Engineer: The target is a bacterial nucleic-acid-binding protein: MTGIDTNVLVRYITRDHPEQYKAAKRHLESNCTQEDPGYVNVIVLCELAWVLTTAYDAASEEVARVIDQLLRTRQLQIQCRDQVRSALAEHRDSRAGFPDCLIGHLNREEGAGETVTFDQDAAQMGRWRELEW
The starting antibody Fv, numbered sequentially along each chain, is: VH: EVQLQESGPSLVKPSQTLSLTCSVTGDSRSSRHLSWIRKFPGNKLEYMGYIFIDGSAFYHPSLKSRISITRDTSKNQYYLQLNSVTTEDTATYYCASYPSDVWGAGTTVTVSS VL: DIVLTQSPATLSVTPGDSVSLSCRASQSVDYFLHWYQQKSHESPRLLIKYASFRVSGIPSRFSGSGSGTDFTLSINSVETEDFGMYFCQQLLDGVPTFGGGTKLEIK

This is the structural model for those sequences.
Amino acid sequence: MTGIDTNVLVRYITRDHPEQYKAAKRHLESNCTQEDPGYVNVIVLCELAWVLTTAYDAASEEVARVIDQLLRTRQLQIQCRDQVRSALAEHRDSRAGFPDCLIGHLNREEGAGETVTFDQDAAQMGRWRELEW
Amino acid sequence: EVQLQESGPSLVKPSQTLSLTCSVTGDSRSSRHLSWIRKFPGNKLEYMGYIFIDGSAFYHPSLKSRISITRDTSKNQYYLQLNSVTTEDTATYYCASYPSDVWGAGTTVTVSS
Amino acid sequence: DIVLTQSPATLSVTPGDSVSLSCRASQSVDYFLHWYQQKSHESPRLLIKYASFRVSGIPSRFSGSGSGTDFTLSINSVETEDFGMYFCQQLLDGVPTFGGGTKLEIK
């Protein structure tokens, strides 16, 4: 099992570096299998969403398509898959970014009653509270 | 905000090298690569190639034997060289940034004897 | 090589009509297809990215659909400012390539 770094996913998704894309494609489509999967952790998923948004001008729907496709990829093992799936659904239904949605779902899984934030868009989500200052 | 402007000769003789410059001004923090695209008479577009943020250049297969895309990061300028031109290289040449989708106004180059 | 075939080559319409422009790829490009508009004496402008995502600032009368080999750009209630060339572009592998274009012109 190999861990997959954010830049491998970025090259695979955007294809903006044809040579690195070819190497990423070979690894993700041929070397990774159900028996020997690529591992994608939640830090990578959040960084991926951030890179796509800030460096590639991805809209929220574009990020959602990418996360959904990763969840549907049988040769990838996704850390906290159930919370990622729930965060994706919330991201599609709200103005909140995917990383914030995932933070909330990970916190709830650990028993946090609420998540506090200074971010007004994140505070619109259930069990989030805008922190006064 | 980023702005792009092409510059270079408007007339080039067959067999010569076409050399164009793209000058970039303003904030280009969201740019991942700089591309050269041309529009032929008859309204056909050709993506000639691009230079990626790491300096690697990638070219359309039909042009790879005679094209070069380079840059000078200290001047914020990008360069297109196209060797051994023919009348079929007559076109309007654009530089464009990705993902910001900012284009220069284009420069028309005629290849004629 | 991936070849993009756009049809029709020319589409003549009256303002207010709704139209669909076709782009067919010689092999699957999944959703890696963009739509560009170019009006006379202007630079190209990105309208739709990744088959269906309208770029910020593009009027809602523009929409894109399809995946794989068959893609459609739809314009609901064409306005006079919409006349010009429309190009699809694939970016699946290697350097992107453009289709041959569709000219949208006034009837």

Analyst: Structures and binding outcomes alike come from computer models of the interface, not from measurement.

Engineer: Writing H: and L: for the antibody's heavy and light chains, and leaving target residues unprefixed, the first step is H:F52W, H:F58Y and L:Y31I. In CDR-H2, H:Phe52 packs against Asp16 and His17, and H:Phe58 against His17, Pro18 and Glu19. L:Tyr31 contacts Arg65 and hydrogen-bonds to Gln69. How does it fare?

Analyst: It underperforms the starting design in silico by a wide margin, with no reliable pose. Tryptophan may crowd the site, and isoleucine cannot make tyrosine's hydrogen bond, but the effects cannot be separated.

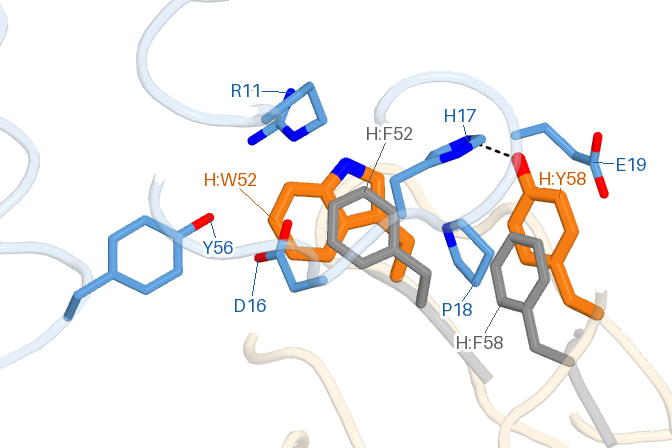
H:F52W and H:F58Y near target residues Asp16 to Glu19, with old side chains gray, new ones orange and the target's residues blue. The close-ups each come from a single predicted structure, whose polar contacts are dashed; some don't hold up in repeat predictions, and the text doesn't count them.

Engineer: What about H:R32K with L:D93T? H:Arg32, in CDR-H1, lies against Ala55 and Tyr56, hydrogen-bonding to the latter, close to the like-charged Arg11. L:Asp93 only grazes Tyr21.

Analyst: The pair badly underperforms the incumbent, still the starting design, in silico. Its placement is uncertain. Lysine keeps the charge but lacks the flat guanidinium group that may suit Tyr56.

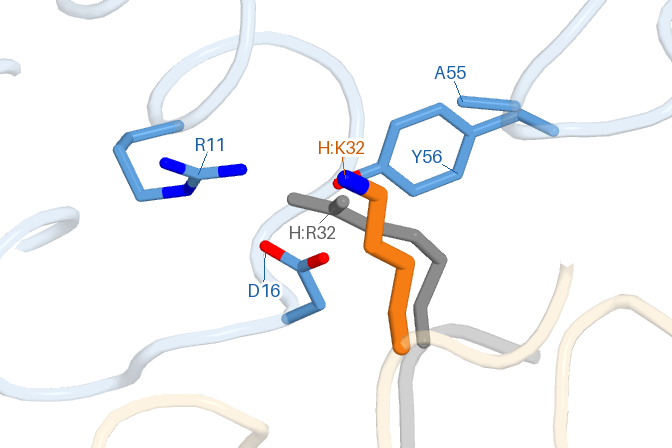
H:R32K beside Arg11, Ala55 and Tyr56.

Engineer: Next come H:P99K and L:L92E. H:Pro99, in CDR-H3, rests on Tyr56 and Asp57, while the backbone of L:Leu92, in CDR-L3, hydrogen-bonds to Arg15.

Analyst: This greatly underperforms in silico and yields no dependable pose. Both new charges look complementary to their neighbours, but losing proline's rigid ring may cost more than they offer.

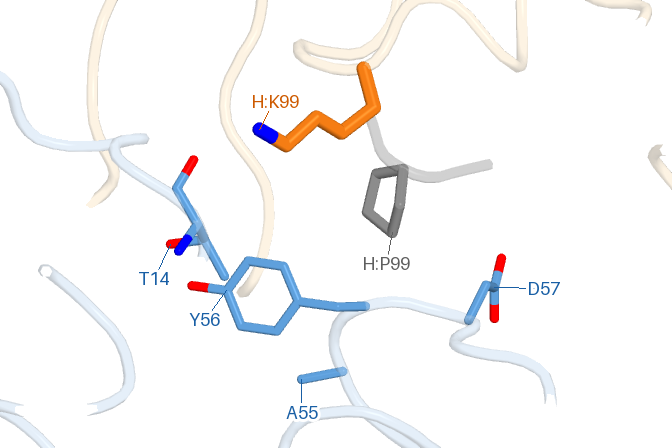
H:P99K near Tyr56 and Asp57, overlaid on the earlier design's pose.

Engineer: And H:A57V with H:F58Y? H:Ala57 has no lasting target contact, and H:Phe58 spans His17 to Glu19.

Analyst: In silico, it plainly underperforms. H:Val57 makes no lasting contact either. H:Tyr58 hydrogen-bonds to His17 and keeps Pro18, but no longer packs against His17 or Glu19. The broader packing may be worth more than the hydrogen bond, though valine could also disturb the loop.

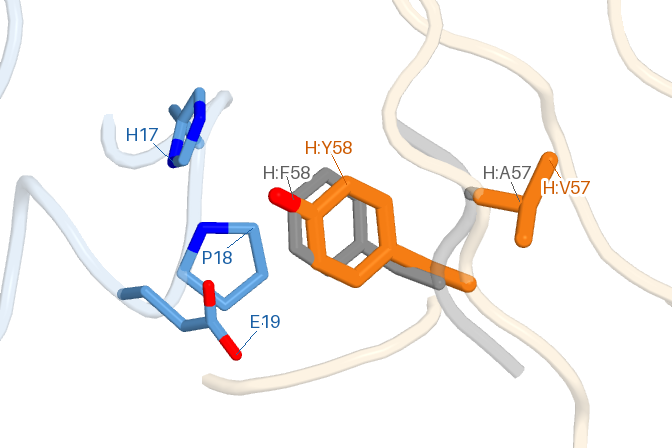
H:F58Y and H:A57V, shown with His17, Pro18 and Glu19.

Engineer: What happens with H:R32I and L:Y31E? These replace the arginine on Ala55 and Tyr56, and the CDR-L1 tyrosine on Arg65 and Gln69.

Analyst: The variant falls far short, underperforming in silico without a settled pose. Isoleucine removes the like charge near Arg11 but cannot hydrogen-bond to Tyr56. Glutamate could attract Arg65, yet gives up the ring's packing surface.

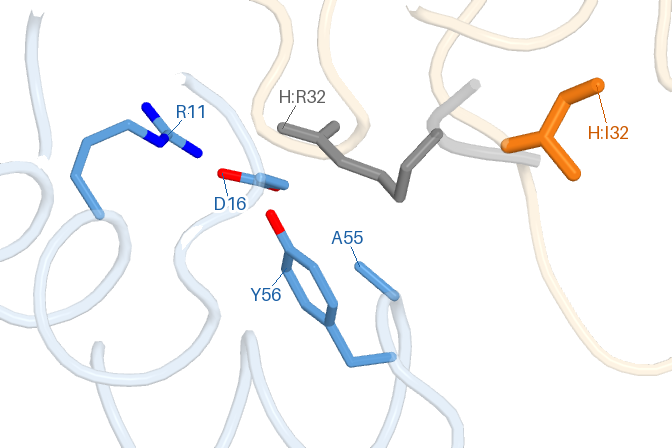
H:R32I with Arg11, Ala55 and Tyr56.

Engineer: Suppose L:Y31E comes with H:R32M and H:S100P instead. The arginine and tyrosine have those same contacts, and H:Ser100 just brushes Asp57.

Analyst: That also underperforms heavily in silico, and no trustworthy pose emerges. Methionine is long but lacks arginine's hydrogen-bond donors, and proline may distort CDR-H3. The shared glutamate could equally account for this result and the previous one.

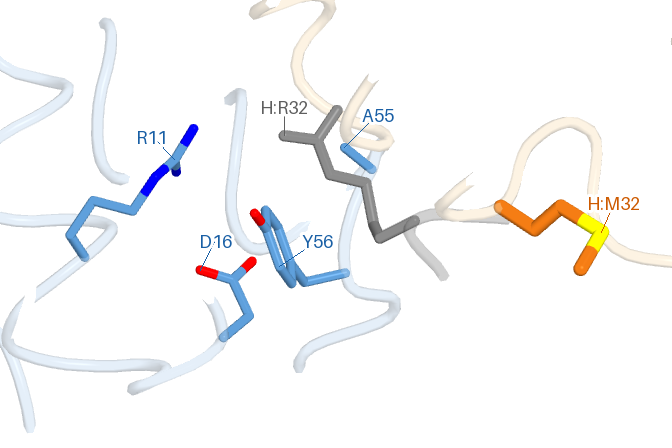
H:R32M next to Arg11, Ala55 and Tyr56.

Engineer: How about H:F52Y and L:Y50H? H:Phe52 covers Asp16 and His17, and L:Tyr50, in CDR-L2, has a backbone hydrogen bond with Arg65.

Analyst: It underperforms in silico by a long way, with its position unresolved. As with tryptophan, there may be no room for anything larger than H:Phe52. Histidine could in principle keep a backbone bond, so the contacts don't explain any cost there.

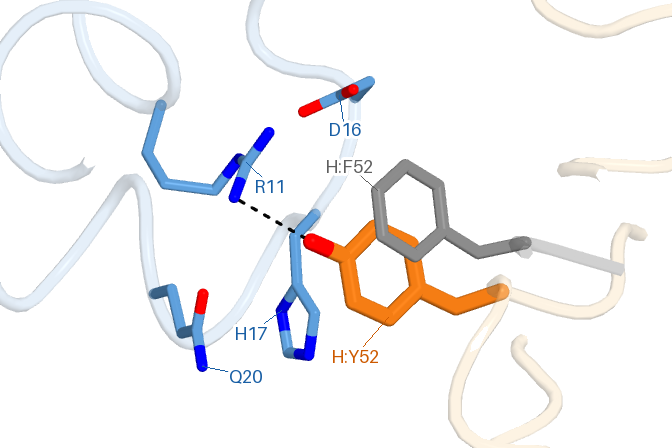
H:F52Y among Arg11, Asp16, His17 and Gln20.

Engineer: Now take H:F58I, L:Y50F and L:F53D. H:Phe58 lies along His17 to Glu19, L:Tyr50 has its backbone bond with Arg65, and L:Phe53 packs against Glu61, Glu62 and Arg65.

Analyst: Together they underperform severely in silico, leaving no credible pose. Aspartate would put a negative charge beside target glutamates, a plausible source of repulsion, and isoleucine lacks phenylalanine's flat face.

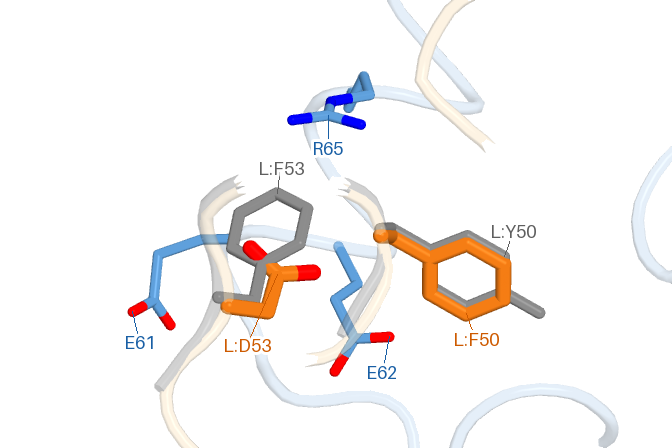
L:Y50F and L:F53D near Glu61, Glu62 and Arg65, overlaid on the earlier design's pose.

Engineer: What of H:P99I, L:F32E and L:D93V? The proline sits on Tyr56 and Asp57, L:Phe32 leans against Arg15, and L:Asp93 skims Tyr21.

Analyst: In silico, this set underperforms markedly and cannot be placed reliably. The loop may again miss its proline, and Arg15 may prefer an aromatic face at L:32 to an acid.

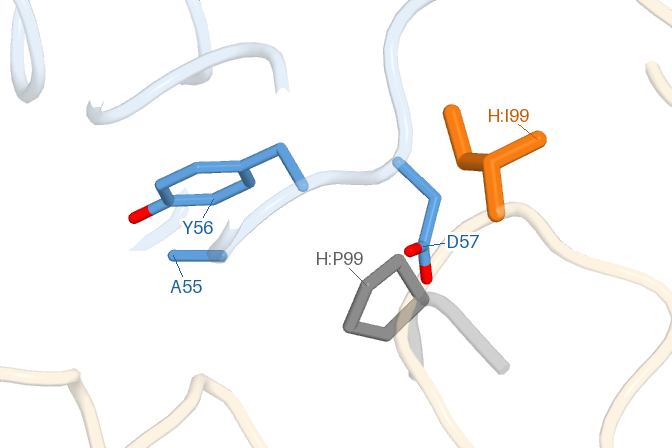
H:P99I beside Ala55, Tyr56 and Asp57.

Engineer: Then there are H:D54Y and L:Y31W. H:Asp54 hydrogen-bonds to His17, and L:Tyr31 packs against Arg65 and Gln69, hydrogen-bonding to the glutamine.

Analyst: They underperform by a large margin in silico, with no clear pose. Both add bulk where a hydrogen bond sits, perhaps spoiling its geometry.

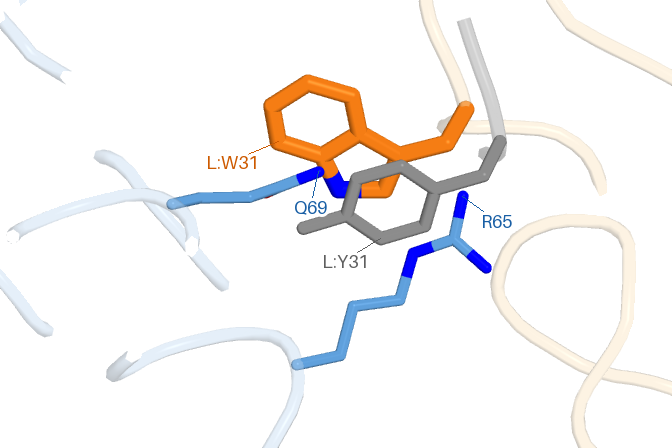
L:Y31W with Arg65 and Gln69.

Engineer: Consider H:Y50M, H:F52D and L:K49Y. H:Tyr50 contacts Asp16 and Pro18 and hydrogen-bonds to the Asp16 backbone, while H:Phe52 covers Asp16 and His17. The framework residue L:Lys49 bonds to the Asp57 backbone and forms a salt bridge with Glu62.

Analyst: The combination underperforms drastically in silico, and its pose is undetermined. Methionine lacks the hydroxyl, aspartate would face the like-charged Asp16, and tyrosine cannot form the salt bridge. Any of these could be responsible.

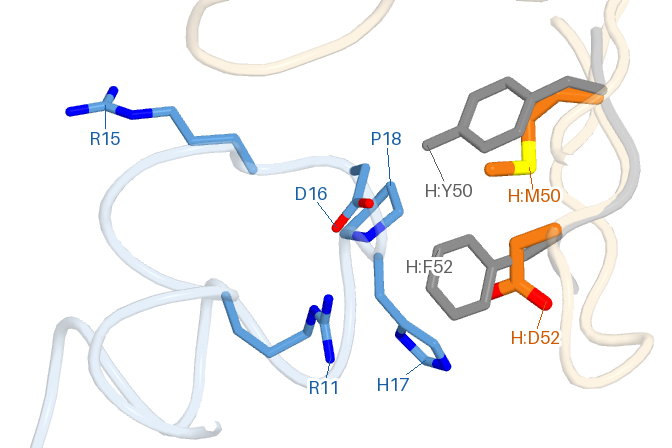
H:Y50M and H:F52D near Asp16, His17 and Pro18, overlaid on the earlier design's pose.

Engineer: What about H:S30T, H:H33N and L:L92D? In CDR-H1, H:Ser30 grazes Ala55 and H:His33 grazes Asp16. L:Leu92 has its backbone bond to Arg15.

Analyst: This outperforms in silico and becomes the incumbent, carrying all three substitutions forward. L:Asp92 keeps the backbone bond and adds a salt bridge to Arg15. H:Thr30 brushes Thr54 and Ala55, and H:Asn33 stays marginal. Elsewhere, L:Phe32 gains contact with Ile13, while H:Tyr98 loses Tyr56. The salt bridge is the likeliest benefit, though it isn't isolated. The earlier glutamate at L:92 may have been too long, or undermined by H:P99K.

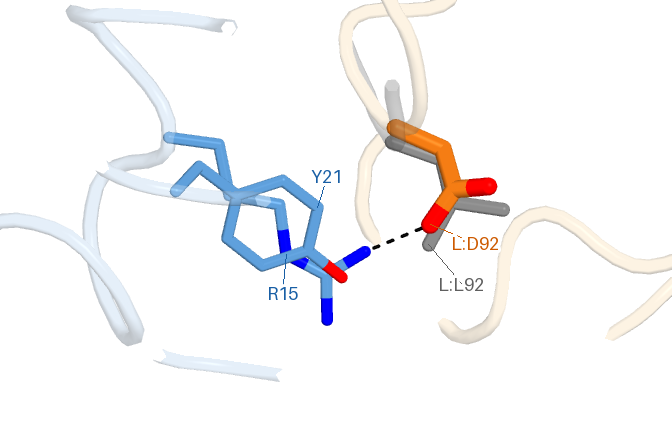
L:L92D beside Arg15 and Tyr21.

Engineer: From there, how do H:N33K and H:P99T do? H:Asn33 hardly reaches Asp16, and H:Pro99 now rests on Tyr56.

Analyst: They underperform the new incumbent sharply in silico, with no dependable placement. Lysine, isoleucine and threonine at H:99 all accompany large losses, suggesting that proline shapes the loop, although each comes with other changes.

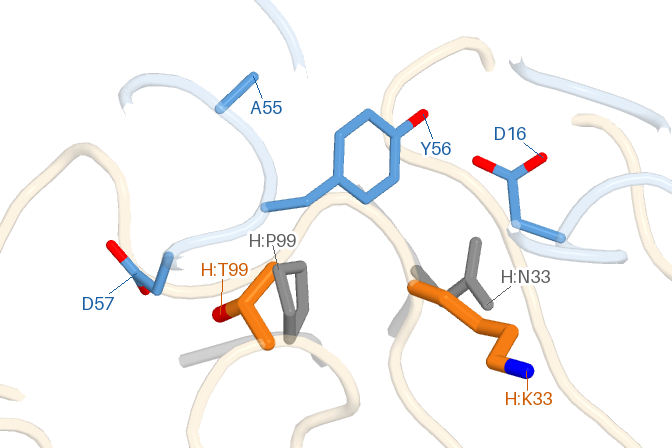
H:P99T and H:N33K with Asp16, Tyr56 and Asp57.

Engineer: And H:Y50H, L:F32D and L:F53L? H:Tyr50 bonds to the Asp16 backbone and touches Pro18. L:Phe32 lies against Ile13 and Arg15, and L:Phe53 against Glu61, Glu62 and Arg65.

Analyst: The result underperforms steeply in silico and has no convincing pose. Histidine may be too short to reach Asp16. Both phenylalanine rings also go, and with them a face that can stack against an arginine.

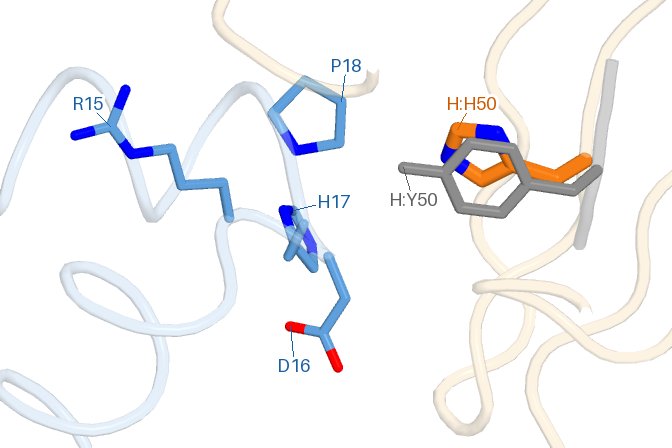
H:Y50H near Asp16 and Pro18, overlaid on the earlier design's pose.

Engineer: Next are H:T30A and L:L91S. H:Thr30 lightly touches Thr54 and Ala55, and L:Leu91 is just within reach of Thr14 and Arg15.

Analyst: The pair outperforms in silico, and both substitutions enter the incumbent. H:Ala30 only grazes Ala55, and L:Ser91 only grazes Arg15. Smaller side chains may let their neighbours settle, but the contacts don't explain the gain.

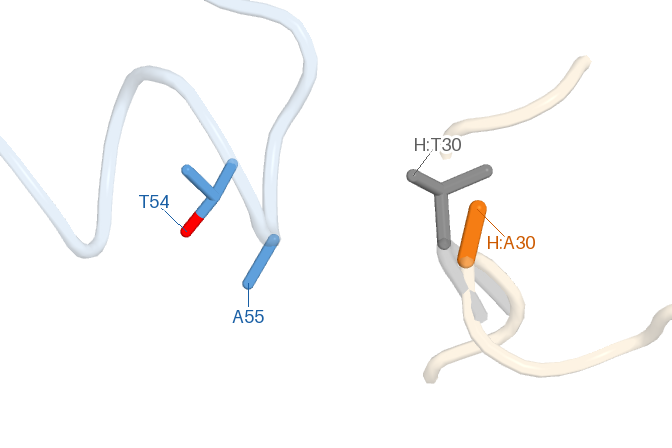
H:T30A beside Thr54 and Ala55.

Engineer: What about H:F58L, L:D30E and L:Y31F? H:Phe58 spans His17 to Glu19, L:Asp30 skims Arg15, and L:Tyr31 contacts Arg65 and hydrogen-bonds to Gln69.

Analyst: In silico, it underperforms the incumbent by a wide margin. L:Glu30 gains a salt bridge to Arg15, and H:Ser56 a hydrogen bond to His17. However, H:Leu58 keeps only Pro18, and L:Phe31 keeps only Arg65. The lost packing and Gln69 bond probably outweigh the additions.

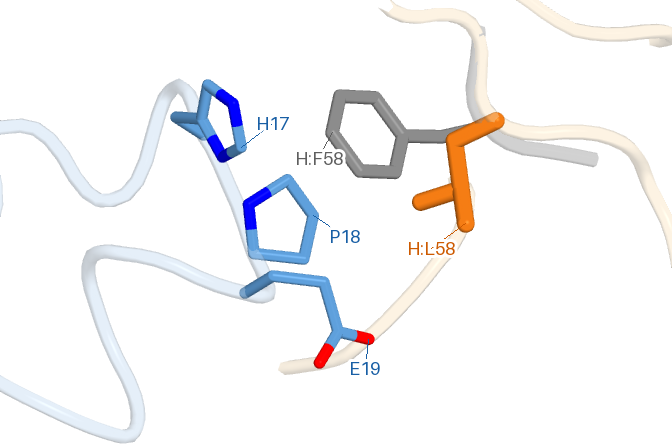
H:F58L with His17, Pro18 and Glu19.

Engineer: Which design comes out best overall?

Analyst: The one carrying H:S30A, H:H33N, L:L91S and L:L92D relative to the start, which it far outperforms in silico, with moderate confidence in the predicted interface. Its sequence is: VH: EVQLQESGPSLVKPSQTLSLTCSVTGDSRASRNLSWIRKFPGNKLEYMGYIFIDGSAFYHPSLKSRISITRDTSKNQYYLQLNSVTTEDTATYYCASYPSDVWGAGTTVTVSS VL: DIVLTQSPATLSVTPGDSVSLSCRASQSVDYFLHWYQQKSHESPRLLIKYASFRVSGIPSRFSGSGSGTDFTLSINSVETEDFGMYFCQQSDDGVPTFGGGTKLEIK

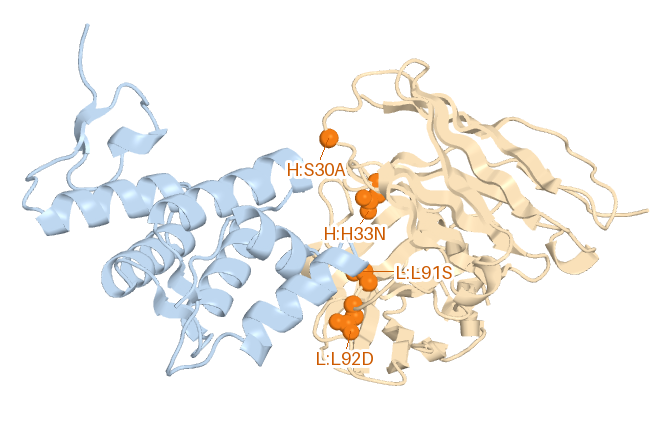
The whole final complex, with the target pale blue, the binder pale orange and side chains that differ from the start as orange spheres.

Engineer: So what does this target want from a binder?

Analyst: The predictions favor aromatic rings along Ile13 to Glu19: phenylalanines at H:52, H:58 and L:32, and H:Tyr50 bonding to the Asp16 backbone, with aspartate at L:92 pairing with Arg15. Around Tyr56, they favor H:Arg32 and H:Pro99, alongside H:Tyr98, which regains its contact in the final design. On the helix from Glu61 to Gln69, they favor L:Lys49 for Glu62, L:Tyr50 and L:Phe53 by Arg65, and L:Tyr31 with its hydroxyl for Gln69.

Substitutions always come in groups, so these individual preferences are inferences. The predicted gains come from lightly contacting positions and from a side chain whose backbone makes the bond. The models argue against resizing the central rings, trading them for acids, or replacing the arginine or proline beside Tyr56.